Student: The target is an HMG box domain-containing protein from Allomyces macrogynus. Its site includes helical F38, F39, R46 and R70, plus a loop from K32 to T36.

Target sequence: MPKAKSETATKRVRKEKAEKKPRAKKDPNKPKRPMTAFFIFSGEFRDQVKAQNPGATVGTVAKILGERWRNMGEAEKAPYALKVEQDKKRYETELAIYEANKSADAAQAEDAEEEDE

Starting binder: SNLNRRERRRVRRIIRILKHERDDAHDLDYEVDNNPEGLSPEEAEDLIMFLTGIYWALADAIDFLRRQLQ

Backbone model:
């Protein structure tokens, strides 16, 4: 019955995770998701905003960046949209490689099991 | 001399925790931008700006703590 096997597998997985990872752990080989346009903008200009506003809290810097972004027109935002598209292509390429390696690793493990005694 | 060995280990552990949270904020930021389920466009934009702010705040805290180890 699927329930009994699923419950047994769940217990083992949960025990192993409790020993190694108190929190759910992402696969470290999985590529990072693409950055958003505002994310890229913020990274580019946050140091300038901090220098222009000495002593500003992190929240104040984020507010200034958010307000600047909201006041930008489409032409001013377009370079960041292009950077997002480039990063999406990077992500897609890395994801395809990751999926291929994952499949190859699964096939190799199966071959090793069949050969080994 | 500013930190003993026990304090340095604790700071390094805190850095690891903060890096995990920073990366989670990035993942959520991306997910909201691409899949704003149940959020109005205004709500999604506000959340993205909030998550981006959290990301960079954690980056700053990590940098601050790294300087304490130098």
């Amino acid at each position: 019955m699927p329930k009994a096997k699923s419950e047994t597998a769940t217990k083992r997985v949960r025990k192993e995770k409790a020993e190694k990872k108190p929190r759910a752990k992402k696969d470290p080989n999985k590529p990072k998701r693409p950055m958003t346009a505002f994310f890229i903008f913020s990274g580019e200009f946050r140091d300038q905003v901090k220098a222009q506003n000495p002593g500003a809290t992190v929240g104040t810097v984020a507010k200034i960046l958010g307000e600047r972004w909201r006041n930008m027109g489409e032409a001013e935002k377009a370079p960041y949209a292009l950077k997002v598209e480039q990063d999406k292509k990077r992500y897609e390429t890395e994801l395809a490689i990751y999926e291929a390696n994952k499949s190859a690793d699964a096939a190799q493990a199966e071959d090793a099991e069949e050969e080994d005694e | 001399s500013n930190l003993n060995r026990r304090e340095r280990r604790r700071v390094r552990r805190i850095i690891r925790i903060l890096k995990h949270e920073r990366d989670d904020a990035h993942d959520l930021d991306y997910e909201v931008d691409n899949n704003p389920e149940g959020l109005s466009p205004e709500e999604a934009e506000d959340l993205i700006m909030f998550l981006t702010g959290i990301y960079w705040a954690l980056a700053d805290a990590i940098d601050f703590l790294r300087r304490q180890l130098q």

Tutor: All structures and binding outcomes here are computed predictions, not experimental measurements. Each trial is compared with the baseline, the best design so far.

Student: What about D29E+T52S? Binder D29 touches target F39, and T52 touches F38.

Tutor: The ranking hardly moves. E29 adds a hydrogen bond to T36 and S52 still meets F38, with no evident net benefit.

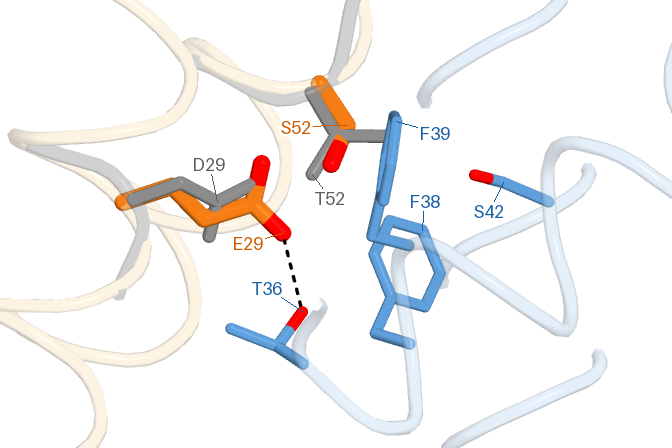
D29E+T52S near target T36, F38 and F39, with old side chains gray, new ones orange and target residues blue. These views use one predicted model apiece and draw its polar contacts as dashes; the text counts only contacts that most of the models share.

Student: And W56F? Binder W56 lies against target F39, S42, G43 and R46.

Tutor: It ranks higher and becomes the baseline. F56 keeps those neighbors, so the smaller ring probably fits more comfortably. Binder H26 also trades F39 for packing against R33 and M35.

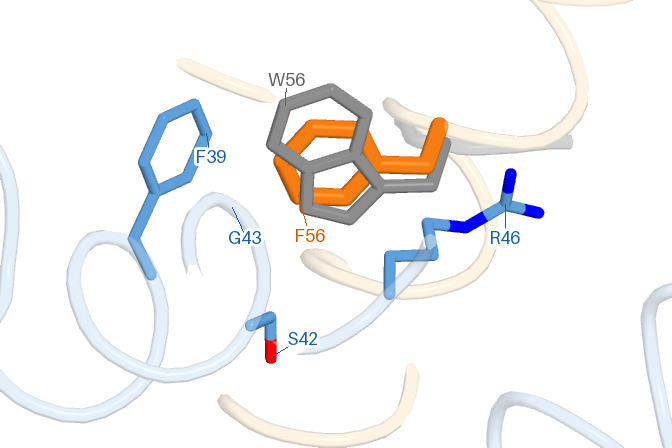
W56F beside target F39, S42, G43 and R46.

Student: F56L+D60N changes that ring and the binder's salt bridges to target R46 and K50. What happens?

Tutor: This ranks far lower, and no reliable binding arrangement emerges. Losing the flat ring, the charge or both could be responsible.

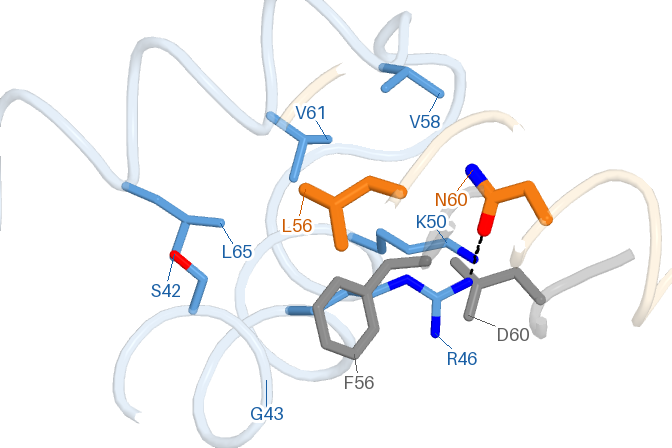
F56L+D60N near target S42, R46 and K50.

Student: How about Y30E+A57W? Binder Y30 rests on target R33 and P34, and A57 on V58.

Tutor: Much lower in rank. Both positions keep their partners, and E30 pairs with R33 while binder D27 loses that salt bridge. Perhaps the loop prefers a ring, or tryptophan crowds V58.

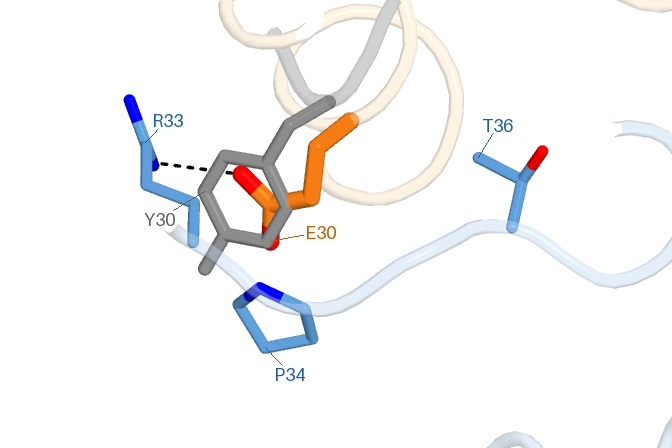
Y30E beside target R33, P34 and T36.

Student: Take H26Y+M49I. Binder H26 contacts target R33 and M35, hydrogen-bonding to R33's backbone; M49 touches F38, G66, W69 and R70.

Tutor: The pair ranks higher, and both swaps are kept. Y26 retains the hydrogen bond and also reaches K32 and F39, while I49 loses W69. Binder E45 gains a salt bridge to K77, and D23 loses its own to K32. Wider coverage by tyrosine may help, but neither swap is isolated.

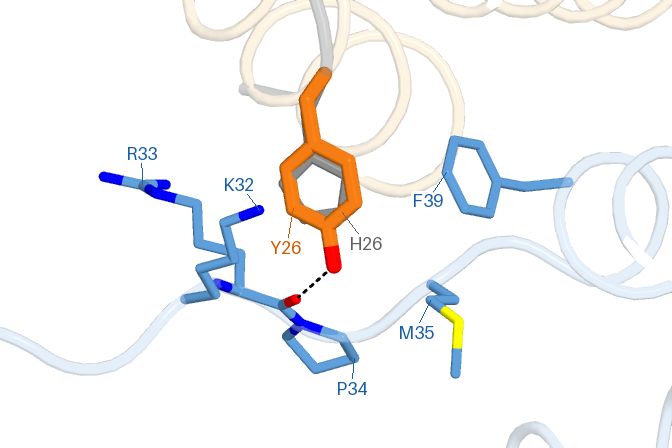
H26Y among target K32, R33, M35 and F39.

Student: What of D23L+Y30I? Binder D23 only grazes target K26, while Y30 covers R33 and P34.

Tutor: The design ranks far lower. L23 leans on K26, but I30 misses P34, and the E45 bridge to target K77 disappears. Aromatic rings stack well on proline, which may be what isoleucine lacks.

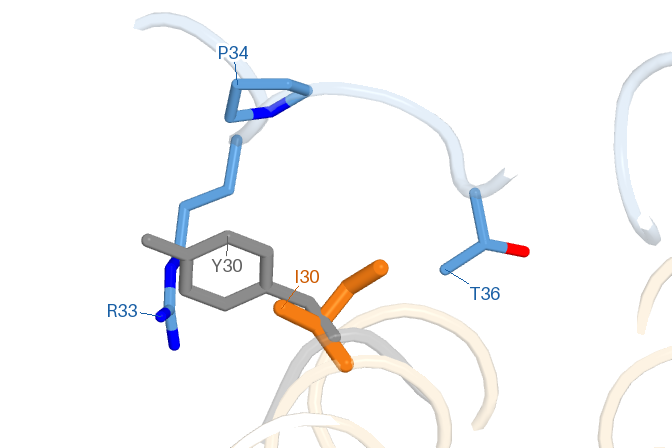
Y30I near target R33 and P34.

Student: And Y26F+Y55G? Binder Y26 spans the target loop and F39, which Y55 also touches.

Tutor: That ranks much lower. F26 keeps only F39, losing the backbone hydrogen bond, and G55 makes no lasting contact. The missing hydroxyl may matter, though glycine also removes packing and tends to destabilize helices.

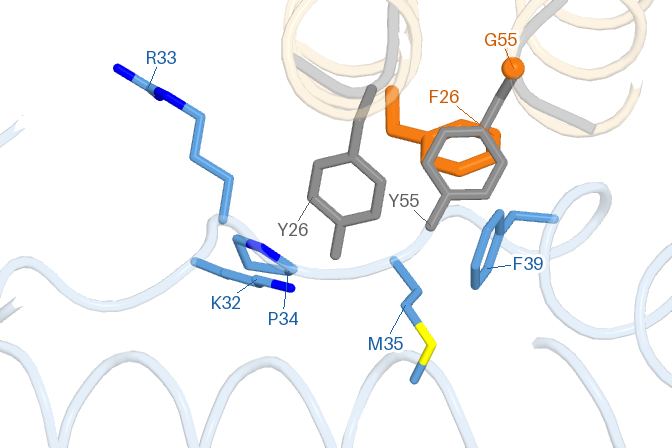
Y26F+Y55G near target R33, M35 and F39.

Student: In D27R+D29A, binder D27 starts with a salt bridge to target K26, and D29 with a hydrogen bond to T36. The result?

Tutor: It ranks higher, giving a new baseline. R27 lies against R33, A29 just brushes T36, and binder I49 reaches W69. Those polar bonds appear dispensable. Arginine and alanine both suit helices better than aspartate, which could explain the gain.

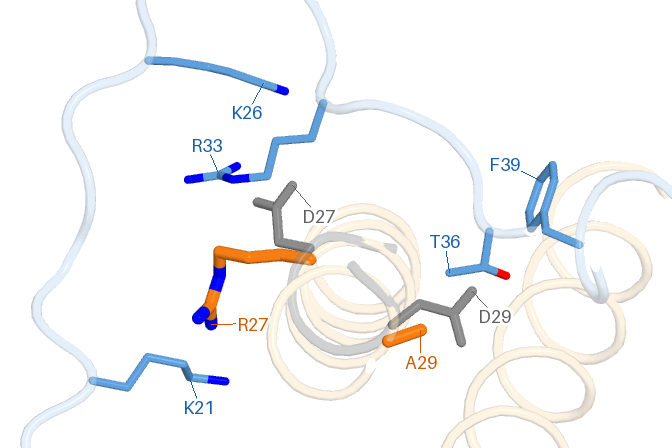
D27R+D29A near target K26, R33 and T36.

Student: What about L51A+T52S? Binder L51 has no persistent target contact; T52 now touches F38 and F39.

Tutor: The rank falls sharply. A51 stays clear of the target, S52 keeps only F38, and binder I49 loses W69. Threonine's methyl may matter here, but T52S was tolerated alongside D29E, so the cause is uncertain.

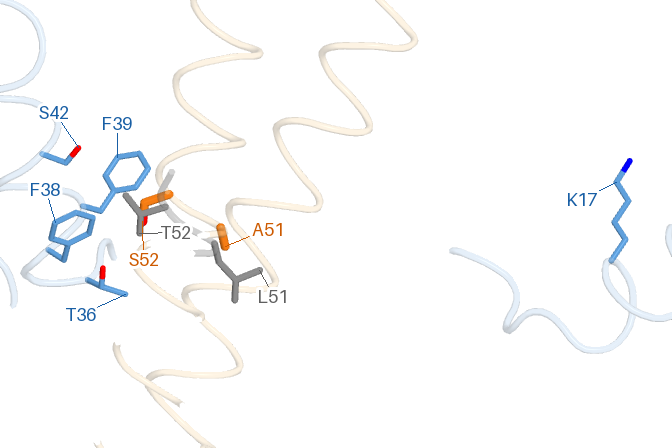
L51A+T52S near target K17, F38 and F39.

Student: And Y26F+I49M? Binder Y26 now hydrogen-bonds to the backbones of target R33 and M35, while I49 meets F38, G66, W69 and R70.

Tutor: Far lower than the baseline. F26 still touches R33, M35 and F39 but cannot form those bonds, and M49 loses W69. Both trials containing Y26F suggest the hydroxyl matters, though neither tests it alone.

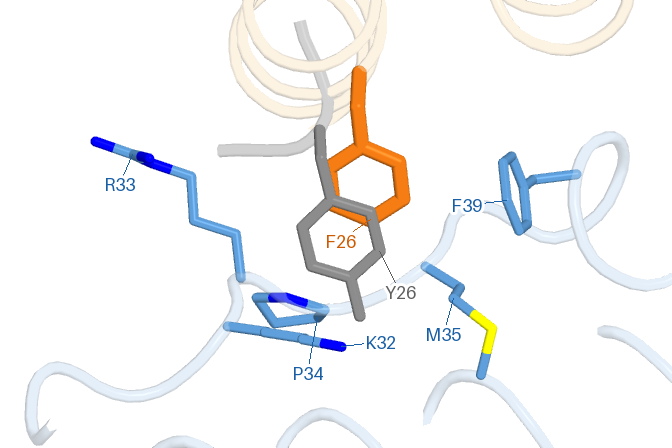
Y26F beside target R33, M35 and F39.

Student: How does I49M+G53E fare? Binder I49 sits in that patch around target F38, and G53 skims A62.

Tutor: It ranks lower. M49 keeps the same neighbors, and E53 gains a hydrogen bond to S42, a salt bridge to R46 and contact with V61 and A62. However, the binder shifts, and its E45 trades W69 and K77 for R70. Making room for glutamate may cost more than it returns.

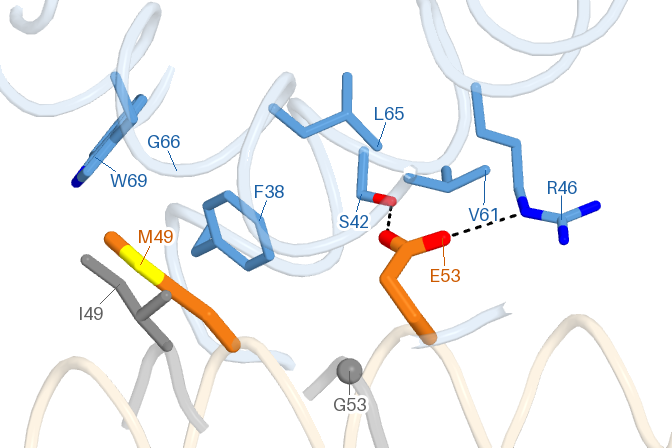
I49M+G53E near target F38, S42, R46 and W69.

Student: What does L51M do alone, given that binder L51 makes no steady target contact?

Tutor: The rank is essentially unchanged. M51 finds no regular partner either, so this position probably contributes little directly.

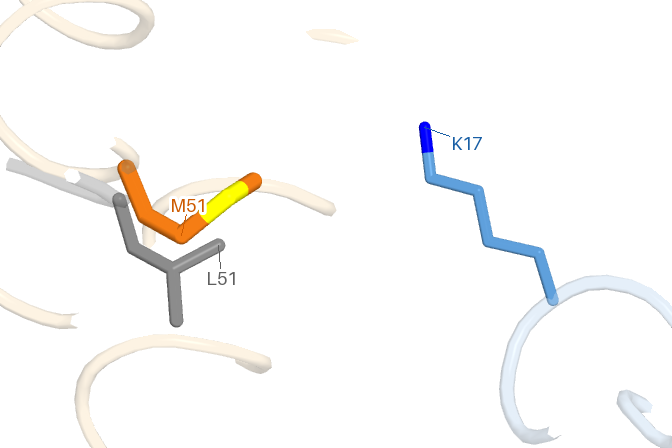
L51M near target K17.

Student: Consider A29V+F56Y. Binder A29 grazes target T36, and F56 lies against F39, S42, G43 and R46.

Tutor: This pair ranks lower. V29 packs against T36, and Y56 adds hydrogen bonds to the backbones of F39 and G43. Yet the binder moves: its E45 and I49 lose packing against W69, and I48 loses T36. Extra bulk at either position may push it aside.

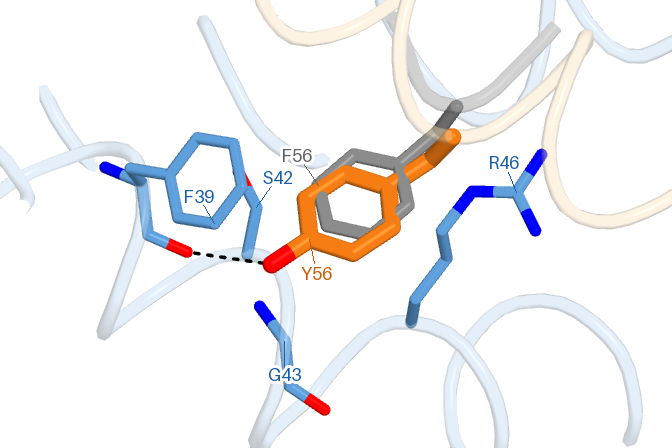
F56Y beside target F39, S42, G43 and R46.

Student: And Y30W+F56Q, replacing the binder's rings against target R33 and P34 and against the patch from F39 to R46?

Tutor: It ranks much lower. W30 keeps its partners, but Q56 touches only R46, and binder D60 loses its bridge to K50. Flexible, polar glutamine is the likelier cause, though tryptophan may contribute.

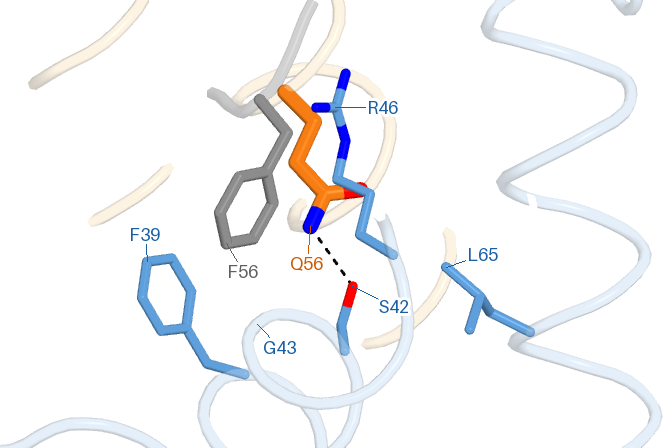
F56Q near target F39, S42, G43 and R46.

Student: What if binder L51, with no regular target partner, gains a charge through L51E?

Tutor: The design ranks about level with the baseline. E51 forms a salt bridge to target R14, perhaps too exposed to water to add much.

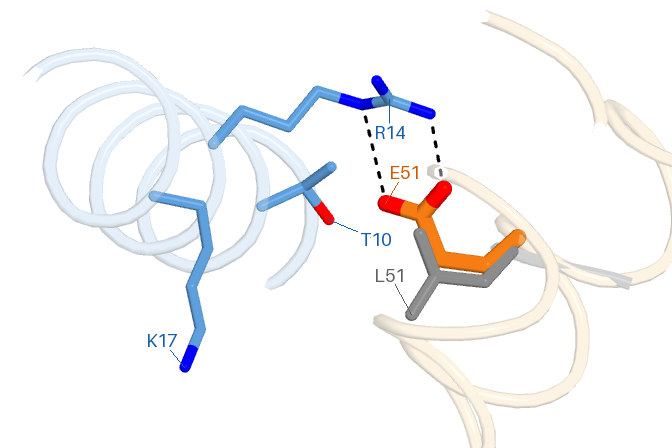
L51E near target R14 and K17.

Student: And Y55M, where binder Y55 rests on target F39?

Tutor: That swap ranks lower. M55 still touches F39, but a flexible chain probably matches its ring less well than another aromatic does.

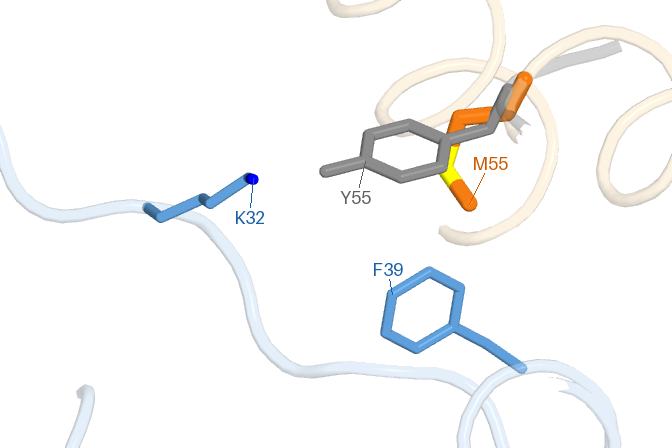
Y55M near target K32 and F39.

Student: Which design is best overall?

Tutor: The one carrying H26Y+D27R+D29A+M49I+W56F. It ranks far higher than the start, with a confidently predicted interface.

Final binder: SNLNRRERRRVRRIIRILKHERDDAYRLAYEVDNNPEGLSPEEAEDLIIFLTGIYFALADAIDFLRRQLQ

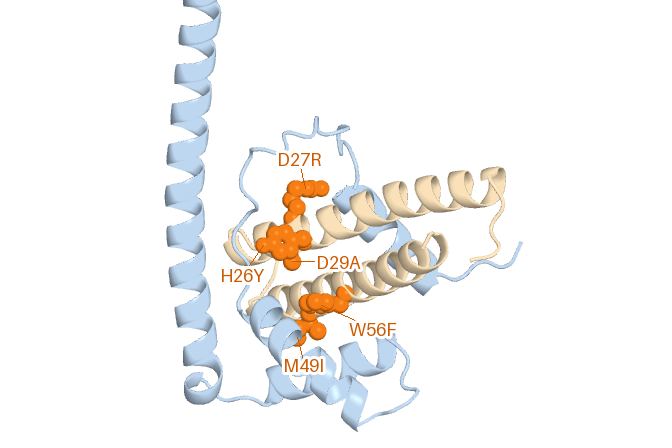
The final complex, with the target pale blue, the binder pale orange and changed side chains as orange spheres.

Student: So what does this target want from a binder?

Tutor: The predictions favor aromatic packing along the target loop and around F39. On the binder's first helix, that means Y26, whose hydroxyl can reach the backbone of R33 and M35, and Y30 over R33 and P34. Neighboring R27 and A29 are favored as a pair.

On the second helix, they favor phenylalanine over tryptophan at 56 and tyrosine over methionine at 55. Compact I49 and T52 cover target F38, though their individual contributions are less certain. Acidic E45, D46 and D60 meet target K77, R70, and R46 with K50, respectively. Binder position 51 tolerates methionine or glutamate.

The predictions argue against removing rings at binder positions 26, 30, 55 or 56 or dropping the Y26 hydroxyl, and tentatively against enlarging G53 or A57, although most of that evidence comes from paired swaps. Extra hydrogen bonds or salt bridges that come with a displaced binder are not favored.